The target was an addiction module antidote protein of the HigA family, from Bacteroidota.

Target sequence: MGKARRSQTDIALHPGEIIMDELEARAIMKSAFAEQLGMKPGHFSELLHCKRNVSAATAIKLEDLLGIKAEYWLRVQVYYDLFMERNKKMSLA

Starting minibinder sequence: SKAVQRMKDAMRYVLELRPYVGDEGMKRVNALIEKYKVIRDEIREVRKMAEDGVDEKKVEKIRKKLEKKIIKFIKEAEKFVAEAREELARQ

Predicted starting complex, target first:
């Protein structure tokens, strides 16, 4: 249960989480969507599990497939990366 | 389903405003993200209960309770968006 790490993981939001939410809401199978993205299943699994970033190319495909602007996806990615990096510095003490 | 879509849309609008809010606004954004994740997890849990064939009356009771949480979240998120946009327009 990850409840002990409330502040950092509770407010960090990766594009992969949002993609998963959209697929569930639209009843789209993960494998079918990976194929539409032109992404290997393993790489798509990494994206959905917040282990792979969203590239500009992927962001444009997400816009084409989901109707959500590429800039949105990239901004979510940037905020996540900055949040994680800033919290890494705070843990150095 | 319609409430869930509205919740996702409201969260997206909140996230689009992040570059333009100060420290207090960012605290409100972070609180909304936290609430969003809790509700998202509850939606997934209810869906799994329904798929597993758990008592339909119990699932329906939980689903109605969850819908109230979703509507409350939407109102909170929309209030934040409206206030943030008004603040920006007054510059």

Every structure and every effect on binding reported here came from computation, not from experiment.

Applied to the starting design, which served as the first baseline, R12L was predicted to disfavor binding strongly. R12, on the binder's first helix, had rested against target I68 and Y72. With leucine there, the binder could not be placed reliably on the target. Arginine can lay its long chain and flat charged tip along an aromatic ring, and leucine may have lacked the reach or shape to do likewise.

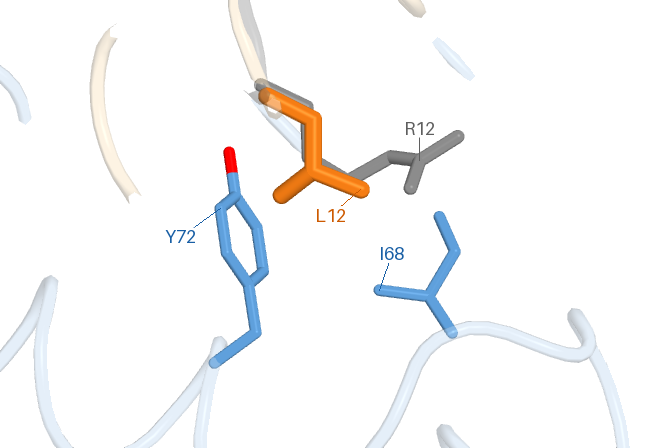
R12L is laid onto the baseline's pose beside target I68 and Y72, with the old side chain in gray, the new one in orange and target residues in blue. Only one of the repeated predictions is pictured each time, with dashes for its possible hydrogen bonds; a bond that most other predictions lack is treated as absent in the text.

When R12M was introduced into the baseline, predicted binding declined sharply. Methionine is longer and more flexible than leucine, yet it too left the binder's position uncertain. A pliable hydrophobic chain was apparently no substitute for arginine beside target I68 and Y72.

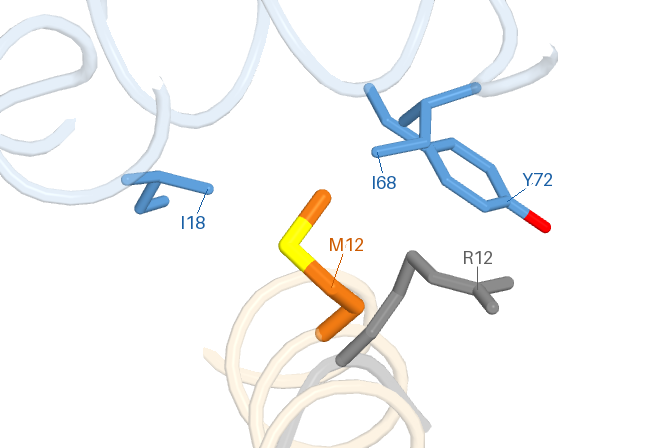
R12M is shown with target I18, I68 and Y72.

Modelled binding under R12I was severely impaired. Isoleucine, which branches close to the backbone, again gave no dependable complex to inspect. All three swaps had removed arginine's charged tip, suggesting that its contact with target I68 and Y72 involved more than hydrophobic packing. The baseline kept R12.

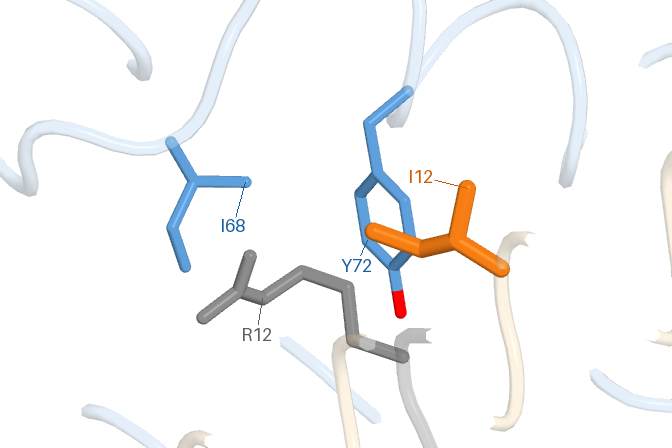
R12I is shown with target I68 and Y72.

Applied to the baseline, R44H was computed to disfavor binding. R44, on the binder's second helix, had formed salt bridges with target D21 and E24. Histidine lay against E24 and made a hydrogen bond to it, but both bridges were gone. Being shorter and mostly uncharged, it was probably a poorer partner for two acidic side chains, and it was not kept.

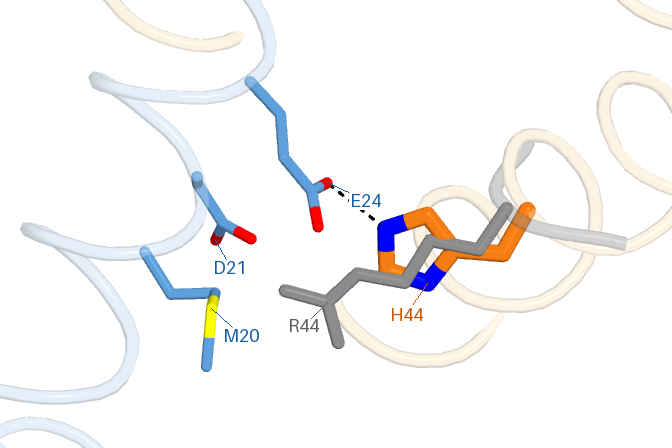
R44H is shown with target M20, D21 and E24.

When R44M was introduced instead, predicted binding fell steeply. Methionine has much of arginine's length but cannot form salt bridges with target D21 and E24, and no trustworthy arrangement of the two proteins emerged. Its faring worse than histidine suggested that polarity counted for more here than length alone.

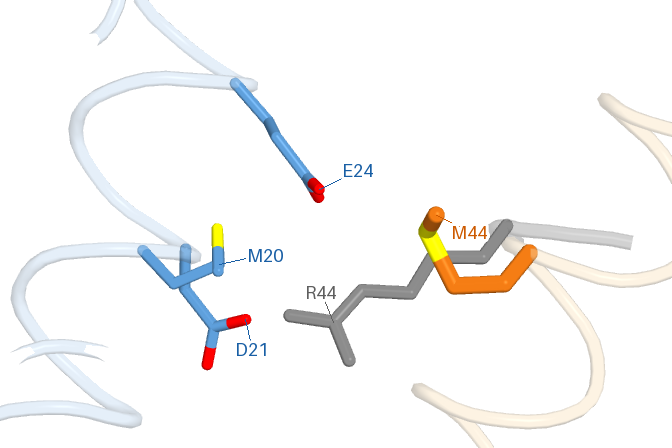
R44M is shown with target M20, D21 and E24.

Binding under L15I was predicted to be impaired. L15, on the binder's first helix, had packed against target Y72. Isoleucine retained that contact and added one with target L13, so the contacts did not explain the decline. Its branched shape generally suits a helix less well than leucine's, which may have contributed.

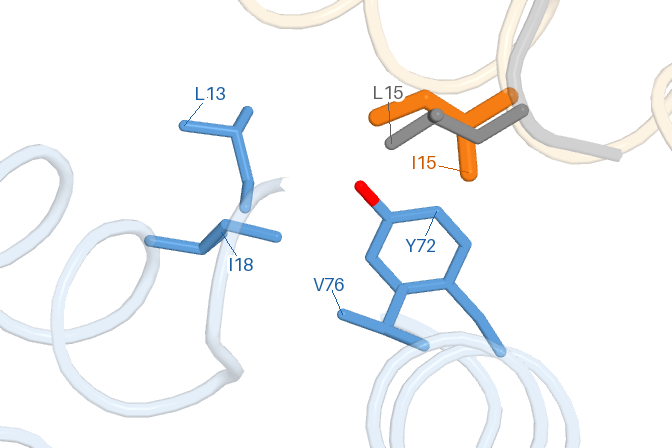
L15I is shown with target L13, I18, Y72 and V76.

Applied to the still unchanged baseline, L15Q strongly disfavored modelled binding. Where leucine had sat against target Y72, glutamine only grazed target L13, I18, Y72, V76 and Y79. A new contact between binder Y36 and target L13 did not compensate. These surroundings were largely hydrophobic, so a polar amide probably paid a price for leaving water and gained little packing in return.

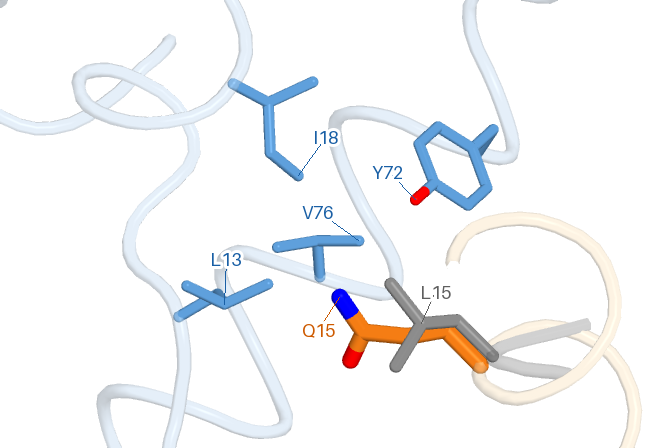
L15Q is shown with target L13, I18, Y72 and V76.

When E34R was introduced into the baseline, predicted binding improved. E34, on the binder's second helix, had held a negative charge near the likewise negative target D10. Arginine formed a salt bridge with D10 and packed against both D10 and target I11, while binder Y36 gained packing against target D21. Exchanging repulsion for attraction and closer contact was the likely benefit. This variant became the baseline.

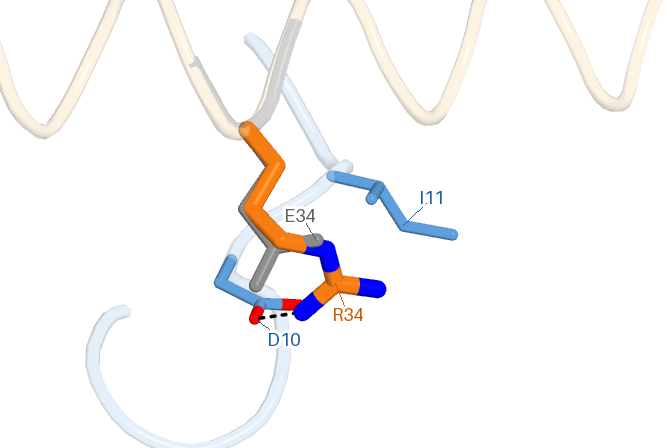
E34R is shown with target D10 and I11.

Computed binding under R44Q was impaired relative to the new baseline. Glutamine merely brushed target E24, whereas arginine had bridged both D21 and E24. Elsewhere, binder K8 lost its packing and salt bridge with target E22, and binder Y36 its packing against target D21. A neutral amide seemed unable to hold this acidic stretch as arginine had.

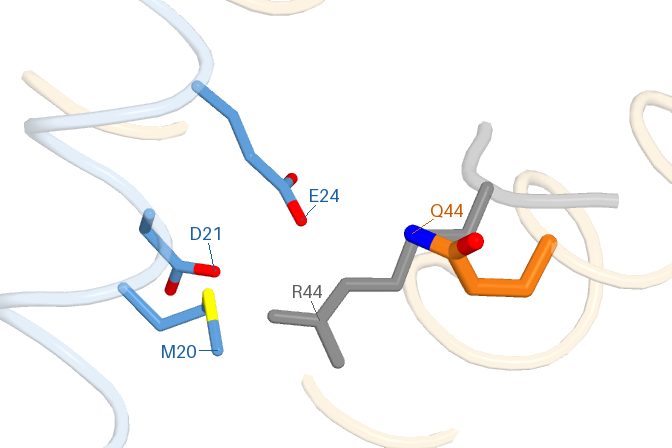
R44Q is shown with target M20, D21 and E24.

Applied to the baseline, R34Y was predicted to be roughly binding-neutral. Tyrosine gave up arginine's contacts with target D10 and I11, lying instead along target R6, S7 and Q8 and hydrogen-bonding to the backbone of R6. Binder K37 lost its hydrogen bond to the backbone of target T9. Gains and losses apparently balanced, implying that a positive charge was not the only way to use this position. The baseline retained R34.

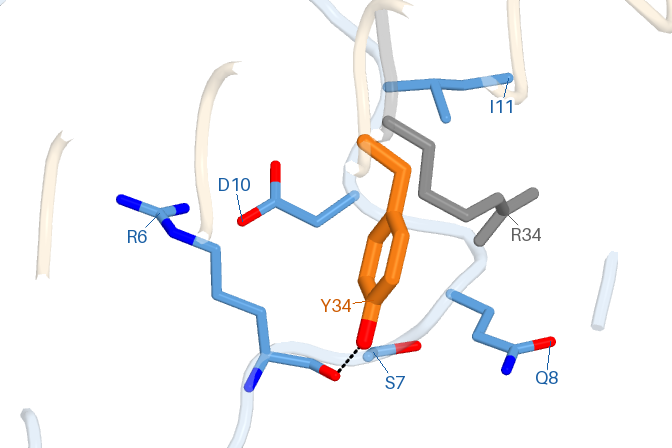
R34Y is shown with target R6, S7, Q8, D10 and I11.

When R44H was introduced again, now into the baseline carrying E34R, modelled binding declined. A hydrogen bond to target E24 replaced the two salt bridges. Binder K8 also lost its hold on target E22, and binder L15 lost a contact with target L13 that was present in this baseline. The added arginine at position 34 had evidently not made R44 dispensable.

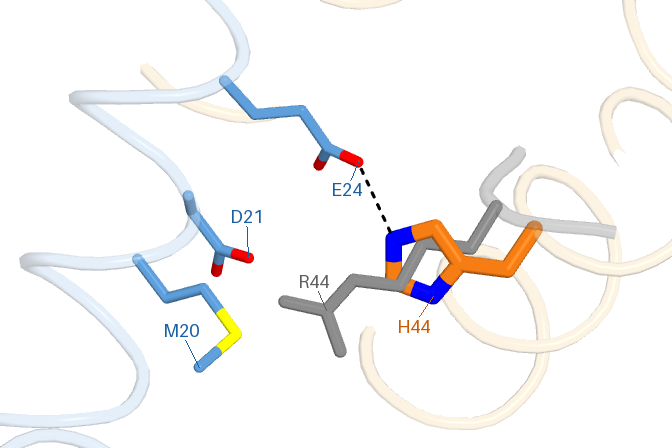
R44H is shown with target M20, D21 and E24.

Predicted binding under R18Q was greatly impaired. R18, on the binder's first helix, had leaned on target Y79, and with glutamine the complex could no longer be modelled with confidence. As at binder position 12, an arginine beside a tyrosine proved costly to remove, perhaps because its reach and positive charge suited the aromatic ring. R18 stayed.

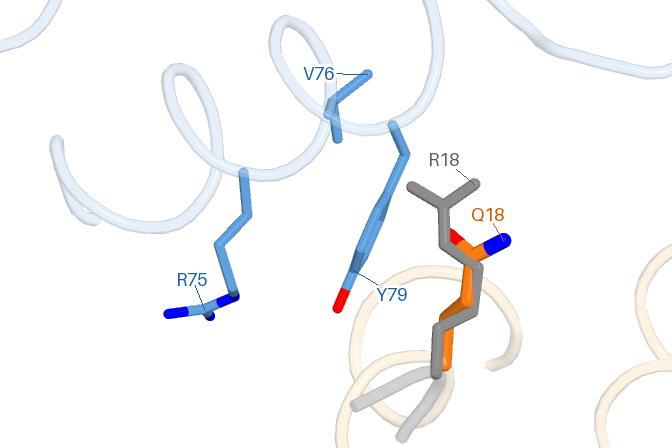
R18Q is shown with target R75, V76 and Y79.

Applied to the baseline, E45R was computed to favor binding. Neither glutamate nor arginine at this position on the binder's second helix made a lasting contact with the target, so direct contacts offered no explanation. A more positive binder may have been better matched to the acidic target surface, or the swap may have influenced neighboring binder side chains. E45R was carried forward with E34R.

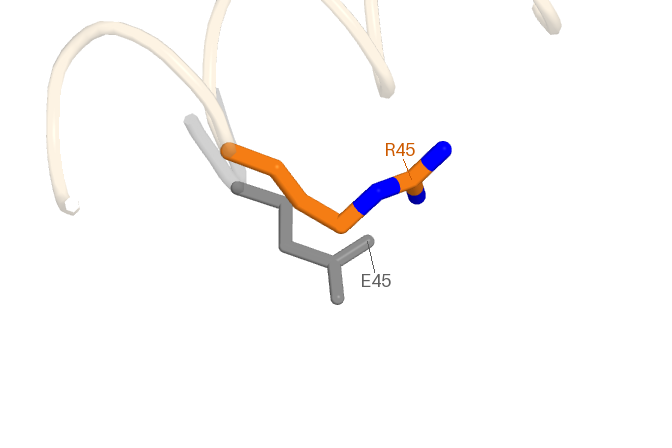
E45R is shown with no target residue near enough to be drawn.

When K8L was introduced into that baseline, predicted binding improved. K8, on the binder's first helix, had packed against target D21, E22 and A25 and formed a salt bridge with E22. Leucine kept only the packing against D21 and E22. Meanwhile binder Q5 gained a hydrogen bond to target E22, and binder D9 came near that same residue despite their like charges. These mixed changes did not clearly account for the gain, although the new hydrogen bond and leucine's preference for helices may have helped. K8L joined the baseline.

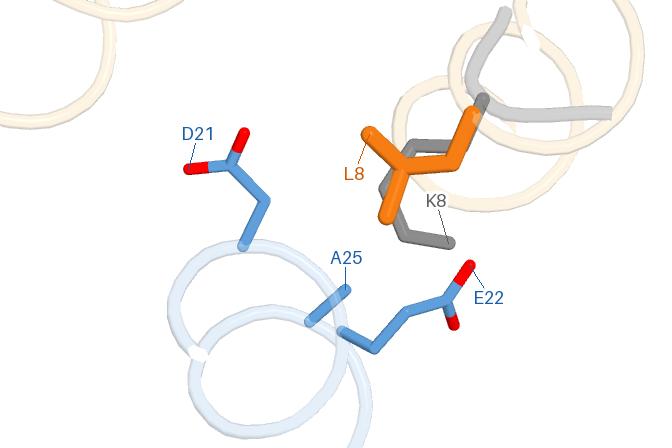
K8L is shown with target D21, E22 and A25.

Modelled binding under N30S was essentially preserved. N30, on the binder's second helix, had rested on target I11, whereas the smaller serine hydrogen-bonded to target D10. Binder Y36 and K37 gained contacts with target L13 and I11, respectively. In exchange, binder L15 lost its packing against target L13, binder R34 its packing against target D10, and binder K37 its hydrogen bond to the backbone of target T9. The rearrangements in this step seemed to cancel, and the baseline kept N30.

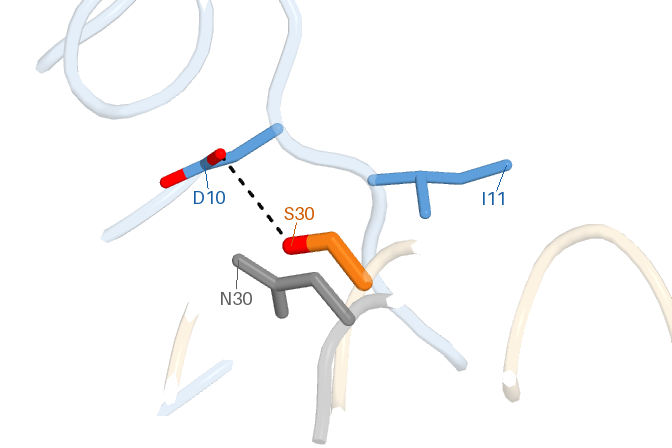
N30S is shown with target D10 and I11.

Applied to the baseline, I33T was about neutral for predicted binding. I33, on the binder's second helix, lay against target I11 and L13, and threonine maintained both contacts. Threonine shares isoleucine's branching and retains a methyl group, which may have supplied enough of the same surface. The swap was not adopted.

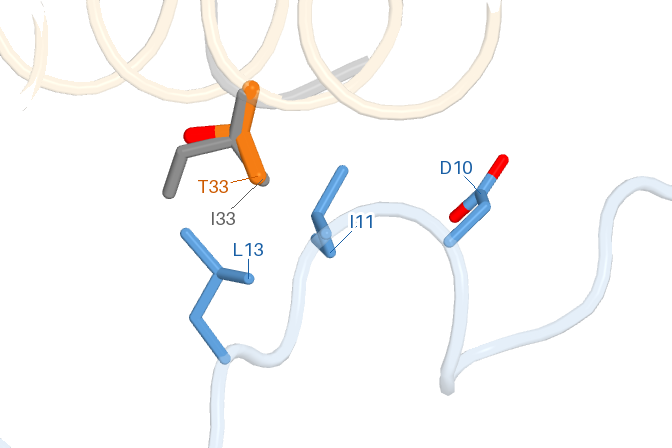
I33T is shown with target D10, I11 and L13.

The best design in the series was K8L+E34R+E45R, which ranked far above the start in predicted binding and had a confidently modelled interface.

Its sequence was: SKAVQRMLDAMRYVLELRPYVGDEGMKRVNALIRKYKVIRDEIRRVRKMAEDGVDEKKVEKIRKKLEKKIIKFIKEAEKFVAEAREELARQ

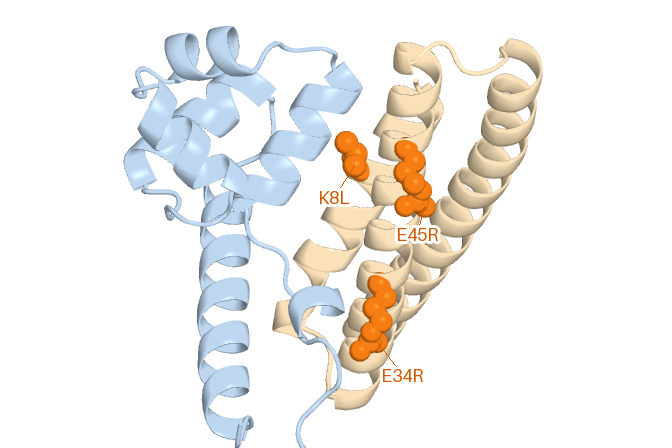
The whole final complex is shown with the target in pale blue, the binder in pale orange and the side chains that differ from the start as orange spheres.

Taken together, the predictions favored a binder that met the target's aromatic and hydrophobic residues with its first helix and presented positive charges to the acidic residues with its second. On the first helix, they favored arginine at position 12 against target I68 and Y72, leucine at 15 against target L13 and Y72, and arginine at 18 against target Y79. Leucine was preferred to lysine at binder position 8, even at the cost of a salt bridge.

On the second helix, the predictions favored arginine at 44, spanning target D21 and E24, and arginine over glutamate at 34 and 45. Tyrosine served about equally well at 34, as did serine at 30 and threonine at 33. Binder Y36, K37, R40 and R47 made further polar contacts along target E17, D21 and E24, but no swap tested them. The choices to avoid, according to the predictions, were aliphatic replacements for binder R12, isoleucine or glutamine at 15, glutamine at 18, uncharged residues at 44, and a negative charge facing target D10.